# Side-chain edits in a nanobody designed against an anti-sigma factor antagonist

The target is a bacterial anti-sigma factor antagonist.

Target sequence: MEIRRSDEGTQVTLSVKGEIEVYSLPEFSRQVEALLDGPATVVLDLEALDYIDSSGLGFLVTLHERMERQGQRLILANLRSHVTRVFKITRLDQILDIRSGNEASTGA

Starting nanobody, numbered sequentially: QVQLQESGGGLVQAGGSLRLSCTASGRDGLVLTVGWFRQAPGKEREFVATVLTFSDSTDYADSVKGRFTISRDNAKNTVYLQMNSLKPEDTAVYYCAASALVYARTVEEFAYWGQGTQVTVSS

In silico complex, binder last:
């Protein structure tokens, strides 16, 4: 798993390549948790995300709740179609702010 | 896919306690909520309690709050229901259930079910 950070004003984008799952989650968690109580918006660019398991999904739910308490917004962007299906099956698309790759703004 | 097996049911006097267990086996499915339902004779299956598989977040039916505690042991793939201060109206078949949905609460939201274990509370 590779993560690249890009800062732009009050927004930080993390571009994730590979998989978010039980073995990669400690590294992913460390980088994302460093952003708690920081930027107003955190964008996870998931265009290069191939796979996510229950541990990864559970972490994103927990992260969403923590960021809301901090007044921060979490956006999941550019999910590939097979990964998007996982969010729909779990109804996490009704909880998390998920954007397609051609969307320019938030609208949760 | 996911197979659920309940155990720990039986006969107990009012005011007593029982601990139910639900052990998951089979291929790992995408499961985010595990819980318990119960069905008394002549009644519909009703929600009792749920726990998320990734946190300690729980939900309870009003009729069991303060008396029942749901918990999990992920190392054993097991969810427990500790039932204290049992009443005759707790008499039912108790079913373990699992869902891919986060915060599932209704029967229709659960895809996997155990065979049930009988709990009988005598007065």
């Amino acid at each position: 798993m590779e993560i690249r950070r890009s800062d732009e004003g009050t927004q930080v984008t993390l571009s994730v390549k590979g998989e978010i799952e039980v073995y990669s989650l400690p590294e992913f968690s460390r980088q994302v948790e460093a952003l708690l109580d920081g930027p107003a918006t955190v964008v996870l660019d998931l265009e290069a995300l191939d796979y996510i398991d229950s541990s990864g999904l559970g972490f994103l739910v927990t992260l969403h709740e923590r960021m809301e308490r901090q007044g921060q917004r979490l956006i999941l962007a550019n999910l590939r179609s097979h990964v998007t299906r996982v969010f729909k099956i779990t109804r996490l698309d009704q909880i998390l702010d998920i954007r397609s790759g051609n969307e320019a703004s938030t609208g949760a | 896919q996911v197979q659920l097996q309940e155990s720990g049911g039986g006969l107990v006097q009012a005011g007593g306690s029982l601990r139910l267990s639900c052990t998951a086996s089979g291929r790992d499915g995408l499961v985010l909520t595990v819980g318990w339902f119960r069905q008394a004779p002549g009644k519909e299956r009703e929600f009792v309690a749920t726990v998320l598989t990734f946190s300690d977040s729980t939900d309870y039916a009003d009729s069991v709050k303060g008396r029942f505690t749901i918990s999990r042991d992920n190392a054993k793939n097991t969810v427990y229901l500790q039932m204290n201060s049992l009443k005759p109206e707790d008499t039912a078949v108790y079913y373990c259930a699992a869902s891919a949905l986060v915060y599932a609460r209704t029967v229709e939201e659960f895809a996997y079910w155990g065979q049930g274990t009988q709990v009988t509370v005598s007065s």

All structures and binding outcomes described here are computed predictions, not measurements.

## Trial 1

L30S and L32T alter the binder's CDR1, and A100P and L101V its CDR3. Both CDR1 leucines rest on target Ser54 and Thr90, with Leu30 also reaching Leu57. Ala100 grazes target Ile89 and Thr90, while Leu101 lies against Thr90 and Arg91.

With these edits, predicted affinity falls sharply. No reliable pose emerges. Lost hydrophobic packing is a plausible cause, though the edits cannot be judged separately.

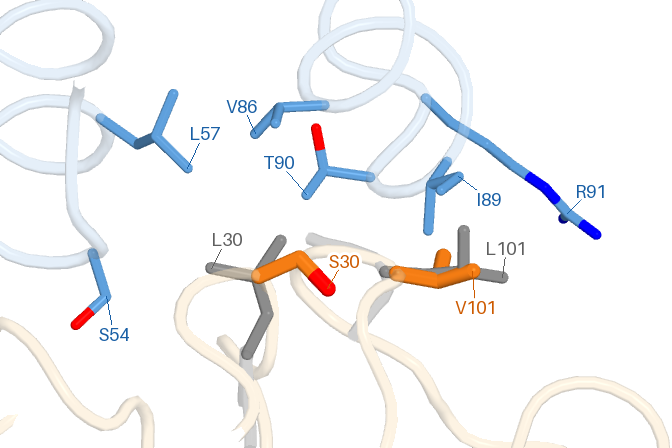
L30S and L101V near target Ser54, Leu57, Thr90 and Arg91, with old side chains gray, new ones orange and target residues blue. These views use one predicted model apiece and draw its polar contacts as dashes; the description keeps to bonds found in a majority of the models.

## Trial 2

E109W replaces the binder's CDR3 glutamate that forms a salt bridge with target Arg91.

The modelled association seems to deteriorate. Trp109 packs against Arg91, but cannot pair with its charge. Either the missing charge or the added bulk could be responsible.

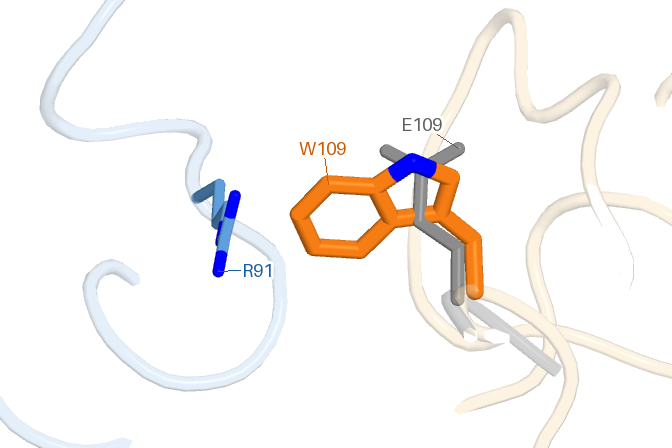
E109W beside target Arg91.

## Trial 3

This trial combines G29S in CDR1 with L101I, Y103H and A104P in CDR3. Binder Gly29 and Ala104 have no persistent target contact, Leu101 meets target Thr90 and Arg91, and Tyr103 rests on Ile95.

The predicted binding verdict is unfavorable. Ser29 gains backbone hydrogen bonding with target Ser54, and binder Val102 reaches Ile95. However, Ile101 keeps only Arg91, His103 merely brushes Arg91 and Ile95, and Pro104 remains out of contact. Looser CDR3 packing may outweigh the gains.

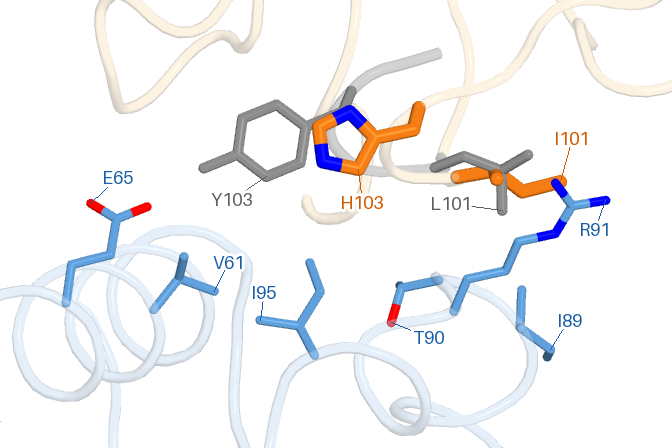
L101I and Y103H near target Thr90, Arg91 and Ile95.

## Trial 4

E109L exchanges the binder's salt-bridge partner for target Arg91 for an aliphatic residue.

The binder bearing E109L is expected to stick about as well as the current lead, and the edit is not retained. Leu109 hardly meets Arg91. The salt bridge therefore appears dispensable in this background, which suggests that tryptophan's size or shape was the problem in trial 2.

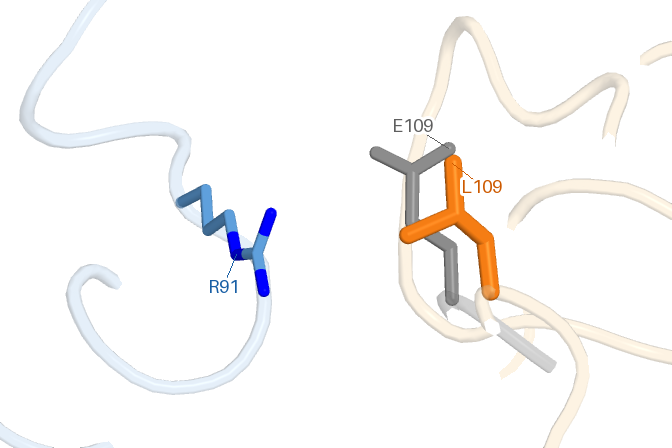
E109L beside target Arg91.

## Trial 5

V31H, F54R, Y103N and E109Y span all three binder loops. Val31 grazes target Ser54, and Phe54 in CDR2 covers the helical target residues Gly58 and Val61. Tyr103 contacts target Ile95, and Glu109 pairs with Arg91.

Computed affinity drops steeply, and the binder cannot be placed with confidence. A charged arginine seems ill suited to the nonpolar Gly58 and Val61 surface, but any of the edits may contribute.

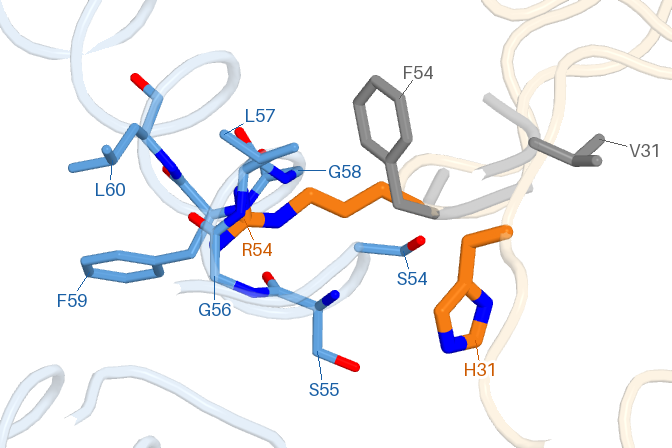
F54R and V31H, superimposed on the earlier design's pose, near target Ser54, Leu57 and Gly58.

## Trial 6

L30A shortens the binder's CDR1 leucine that lies against target Ser54, Leu57 and Thr90.

With L30A, the predicted association deteriorates severely, leaving no dependable pose. Alanine is nonpolar but has little reach, so this site probably needs hydrophobic volume.

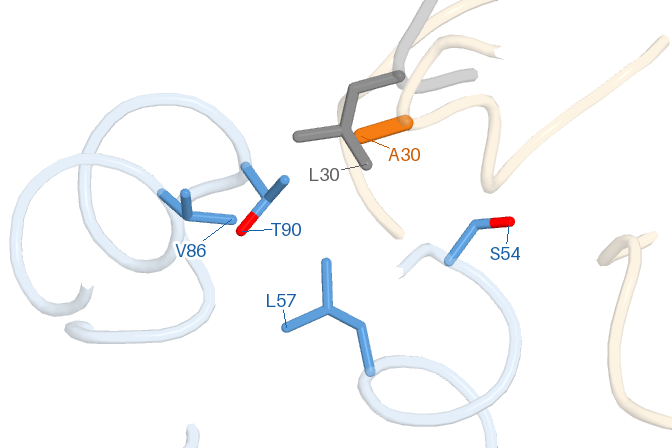
L30A among target Ser54, Leu57, Val86 and Thr90.

## Trial 7

L32D introduces an acid where the binder's Leu32 packs against target Ser54 and Thr90.

The computed verdict is strongly unfavorable, with no trustworthy arrangement of the complex. Aspartate is close to leucine in shape, but burying its charge without a partner would be costly.

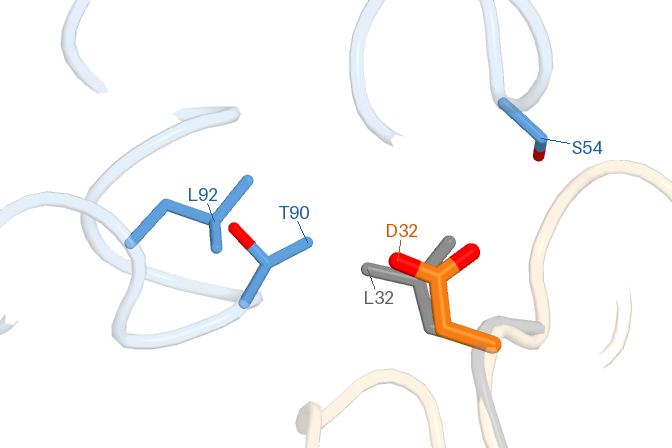
L32D, superimposed on the earlier design's pose, near target Ser54, Thr90 and Leu92.

## Trial 8

L30S, tested here alone, places a small polar residue at the binder's contact with target Ser54, Leu57 and Thr90.

This binder is predicted to stick far worse than the current lead, and its position is unresolved. A hydroxyl apparently cannot substitute for leucine's bulk. This edit alone would suffice to explain trial 1, although its companions there may also be harmful.

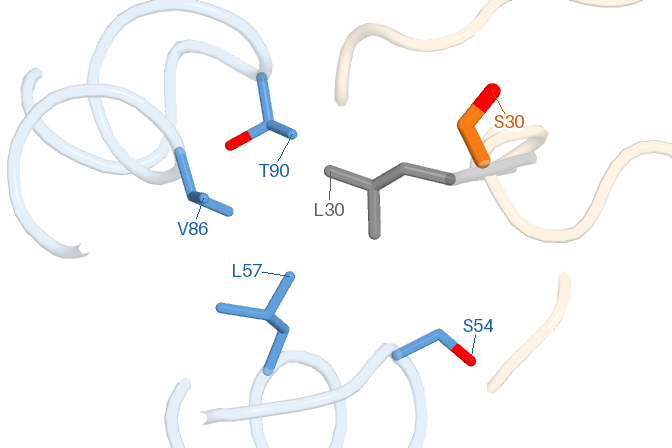
L30S among target Ser54, Leu57, Val86 and Thr90.

## Trial 9

V102Y enlarges a binder CDR3 residue that contacts target Leu92 and forms a main-chain hydrogen bond with the backbone of Thr90.

With V102Y, predicted affinity rises, and the variant becomes the current lead. Tyr102 preserves both interactions, extends to target Val61 and Ile95, and hydrogen-bonds to Glu65. Tyrosine probably suits this site because its ring covers a hydrophobic patch while its hydroxyl can reach the acid at the edge.

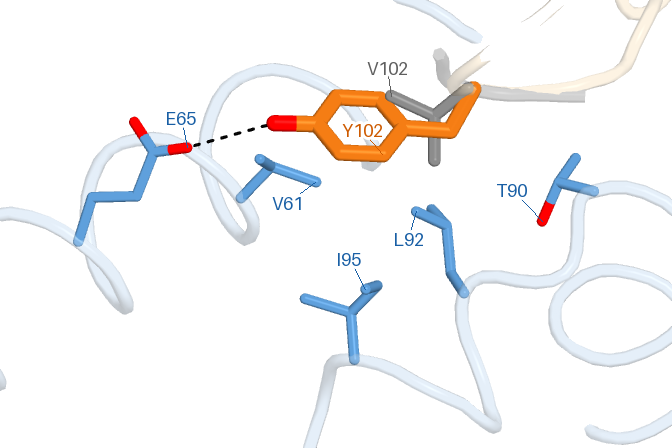
V102Y among target Val61, Glu65, Thr90, Leu92 and Ile95.

## Trial 10

V31Y, L32I, F54S and L101Y are made together. In the current lead, Val31 makes a backbone hydrogen bond to target Ser54, and Leu32 contacts Ser54, Thr90 and Leu92. Binder Phe54 covers target Gly58 and Val61, while Leu101 meets Thr90 and Arg91.

The modelled association weakens greatly, and no convincing pose remains. Removing the binder's Phe54 ring could leave a gap, and the new tyrosines could crowd the interface, but these effects are not separable.

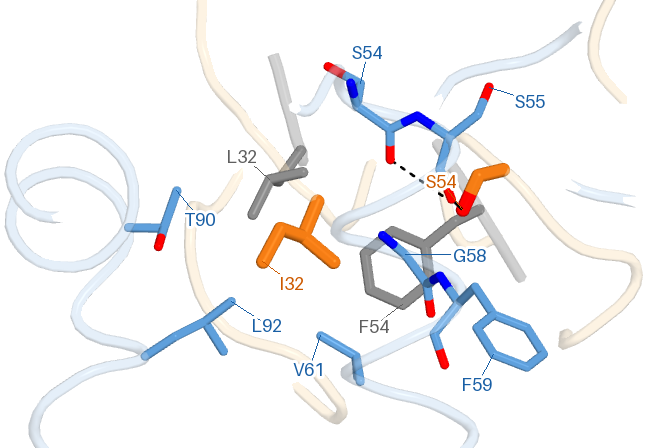
F54S and L32I near target Ser54, Gly58, Val61, Thr90 and Leu92.

## Trial 11

E109W is now made in the Tyr102 binder, where Glu109 still pairs with target Arg91.

The predicted verdict is strongly unfavorable. Trp109 again lies against Arg91 in place of the salt bridge, supporting the inference that a bulky ring fits poorly here. The contacts do not explain why the penalty exceeds that in trial 2.

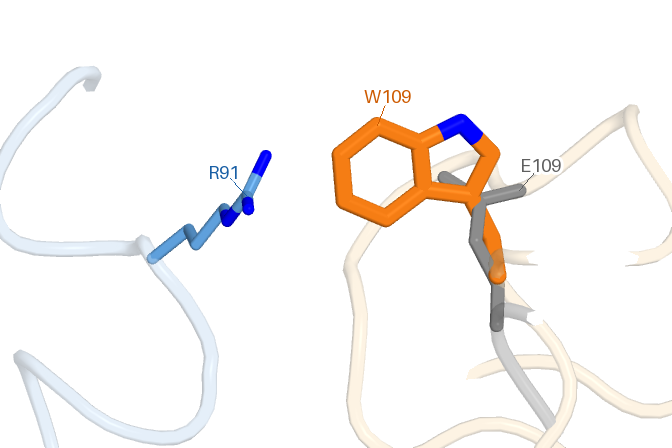
E109W next to target Arg91.

## Trial 12

L32H, A100H, L101E and Y103D add polar or charged groups to the binder. Leu32 rests on target Ser54, Thr90 and Leu92, and Leu101 on Thr90 and Arg91. Ala100 lightly touches target Ile89 and Thr90, as Tyr103 does Arg91.

The variant is expected to bind much less well than the current lead and has no credible pose. Any attraction between the new acids and Arg91 is seemingly too weak to offset the lost nonpolar packing.

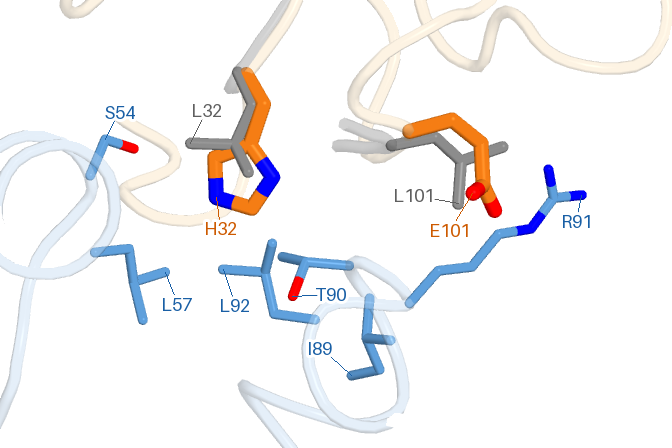
L32H and L101E, superimposed on the earlier design's pose, near target Ser54, Thr90, Arg91 and Leu92.

## Trial 13

L101M substitutes an unbranched side chain for the binder's leucine against target Thr90 and Arg91.

With L101M, computed affinity increases, and this design becomes the current lead. Met101 packs only against Arg91, so the contacts do not account for the gain. Its flexibility may let it lie more comfortably along arginine's aliphatic stem.

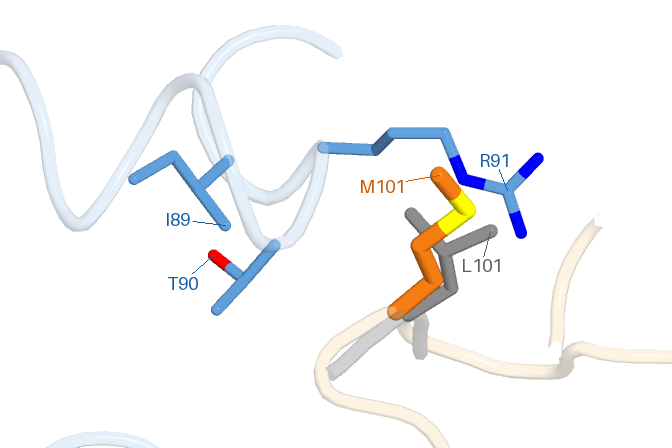
L101M beside target Ile89, Thr90 and Arg91.

## Trial 14

M101S shortens the binder side chain that now rests on target Arg91.

The predicted association seems to deteriorate. Ser101 still contacts Arg91 and even hydrogen-bonds to it. That bond probably competes with water and is worth less than methionine's longer nonpolar surface.

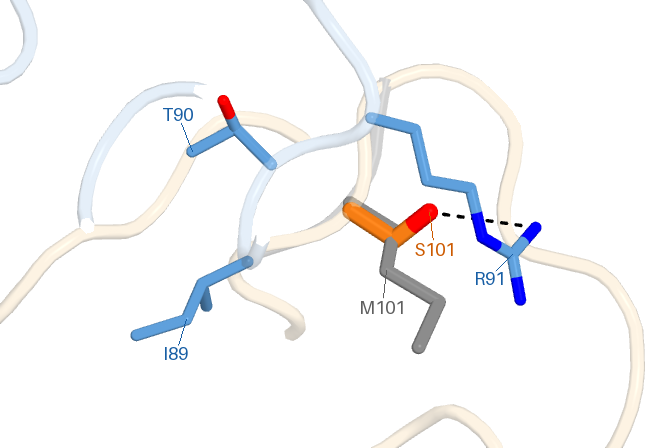
M101S beside target Ile89, Thr90 and Arg91.

## Trial 15

L32I moves the branch point of the binder residue that contacts target Ser54, Thr90 and Leu92.

For L32I, the computed verdict is unfavorable. Ile32 retains only Thr90, and binder Leu30 loses a contact with target Val86. Because the two isomers are similarly hydrophobic, the site appears to select for shape as well.

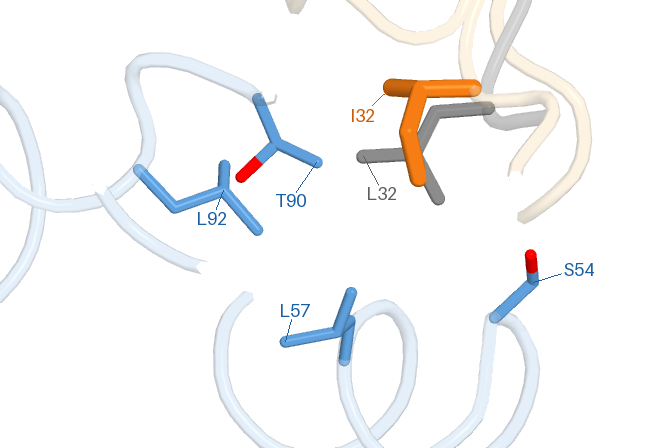
L32I among target Ser54, Leu57, Thr90 and Leu92.

## Trial 16

This trial combines L30P, Y102R, Y103R and E109A. Binder Leu30 contacts target Ser54, Val86 and Thr90. Tyr102 packs against target Val61, Leu92 and Ile95 and hydrogen-bonds to Glu65, Thr90 and Arg91. Tyr103 skims Arg91, with which Glu109 forms its salt bridge.

The binder is predicted to stick far worse than the current lead, with no well-defined pose. Disrupted hydrophobic anchors and added positive charge near Arg91 are both possible causes.

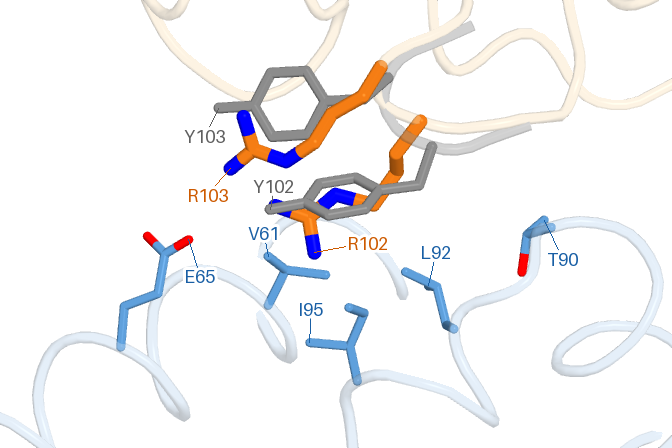
Y102R and Y103R, superimposed on the earlier design's pose, near target Val61, Glu65, Leu92 and Ile95.

## Trial 17

F54Y adds a hydroxyl to the binder's CDR2 ring over target Gly58 and Val61.

With F54Y, predicted affinity falls. Tyr54 keeps Gly58 but gives up Val61, contacting target Ser54 and Ser55 instead. Accommodating the hydroxyl may draw the ring away from its hydrophobic partner.

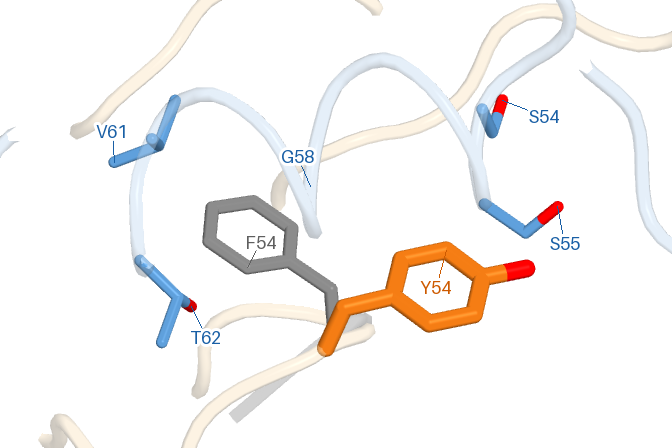
F54Y near target Ser54, Ser55, Gly58 and Val61.

## Trial 18

G29S, L30I and V34M in CDR1 accompany S55K in CDR2. Binder Gly29 brushes target Ser54, and Leu30 contacts Ser54, Val86 and Thr90. Binder Val34 and Ser55 make no sustained target contact.

The modelled association improves, and all four edits are carried forward. Ile30 packs against target Asp53, Leu57 and Val86, while Lys55 forms a salt bridge with Glu65. Ser29 still only brushes Ser54, and Met34 stays out of contact. The new ion pair and the repacking are plausible contributors, but neither is tested alone.

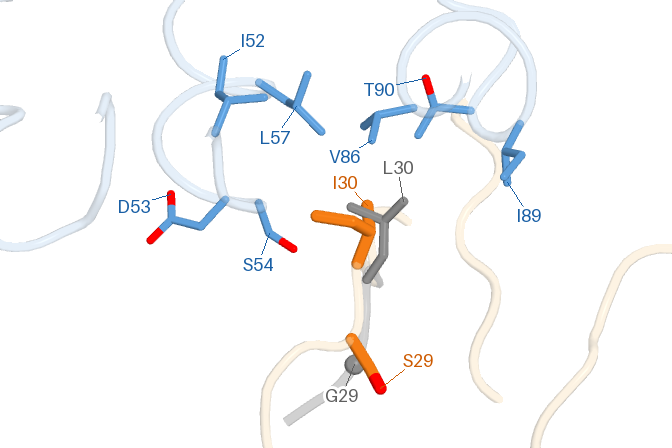
L30I and G29S near target Asp53, Ser54, Leu57, Val86 and Thr90.

## The final design and the target's preferences

The best design overall is that of trial 18, which carries G29S, L30I, V34M, S55K, L101M and V102Y. Its interface is modelled with confidence, and it is predicted to bind far better than the starting nanobody.

Final sequence: QVQLQESGGGLVQAGGSLRLSCTASGRDSIVLTMGWFRQAPGKEREFVATVLTFKDSTDYADSVKGRFTISRDNAKNTVYLQMNSLKPEDTAVYYCAASAMYYARTVEEFAYWGQGTQVTVSS

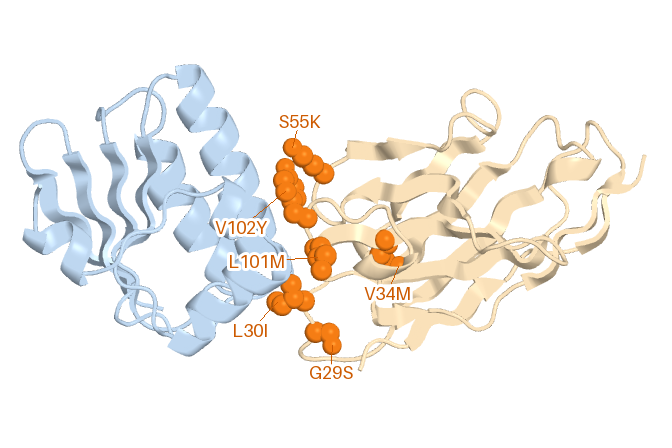
The final complex, with the target pale blue, the binder pale orange and side chains that differ from the start shown as orange spheres.

The predictions favor well-fitted hydrophobic side chains against the target's helices. Binder position 30 needs a substantial aliphatic residue, leucine or, in the final combination, isoleucine, near target Leu57 and Val86. Position 32 prefers leucine against target Ser54, Thr90 and Leu92, and position 54 prefers phenylalanine over Gly58 and Val61. Tyrosine at 102 spans target Val61, Leu92 and Ile95 while hydrogen-bonding to Glu65 and the Thr90 backbone.

Around these anchors, the predictions favor methionine at binder position 101 against target Arg91. Glu109 pairs with that arginine, though leucine serves about equally in the starting design. The final interface also includes binder Val31's backbone bond to target Ser54 and Lys55's salt bridge to Glu65, whose separate contributions are unknown.

The predictions disfavor small residues at binder position 30, aspartate or isoleucine at 32, tyrosine at 54, serine at 101 and tryptophan at 109. Against this target, polar contacts appear most useful when they supplement close nonpolar packing without displacing it.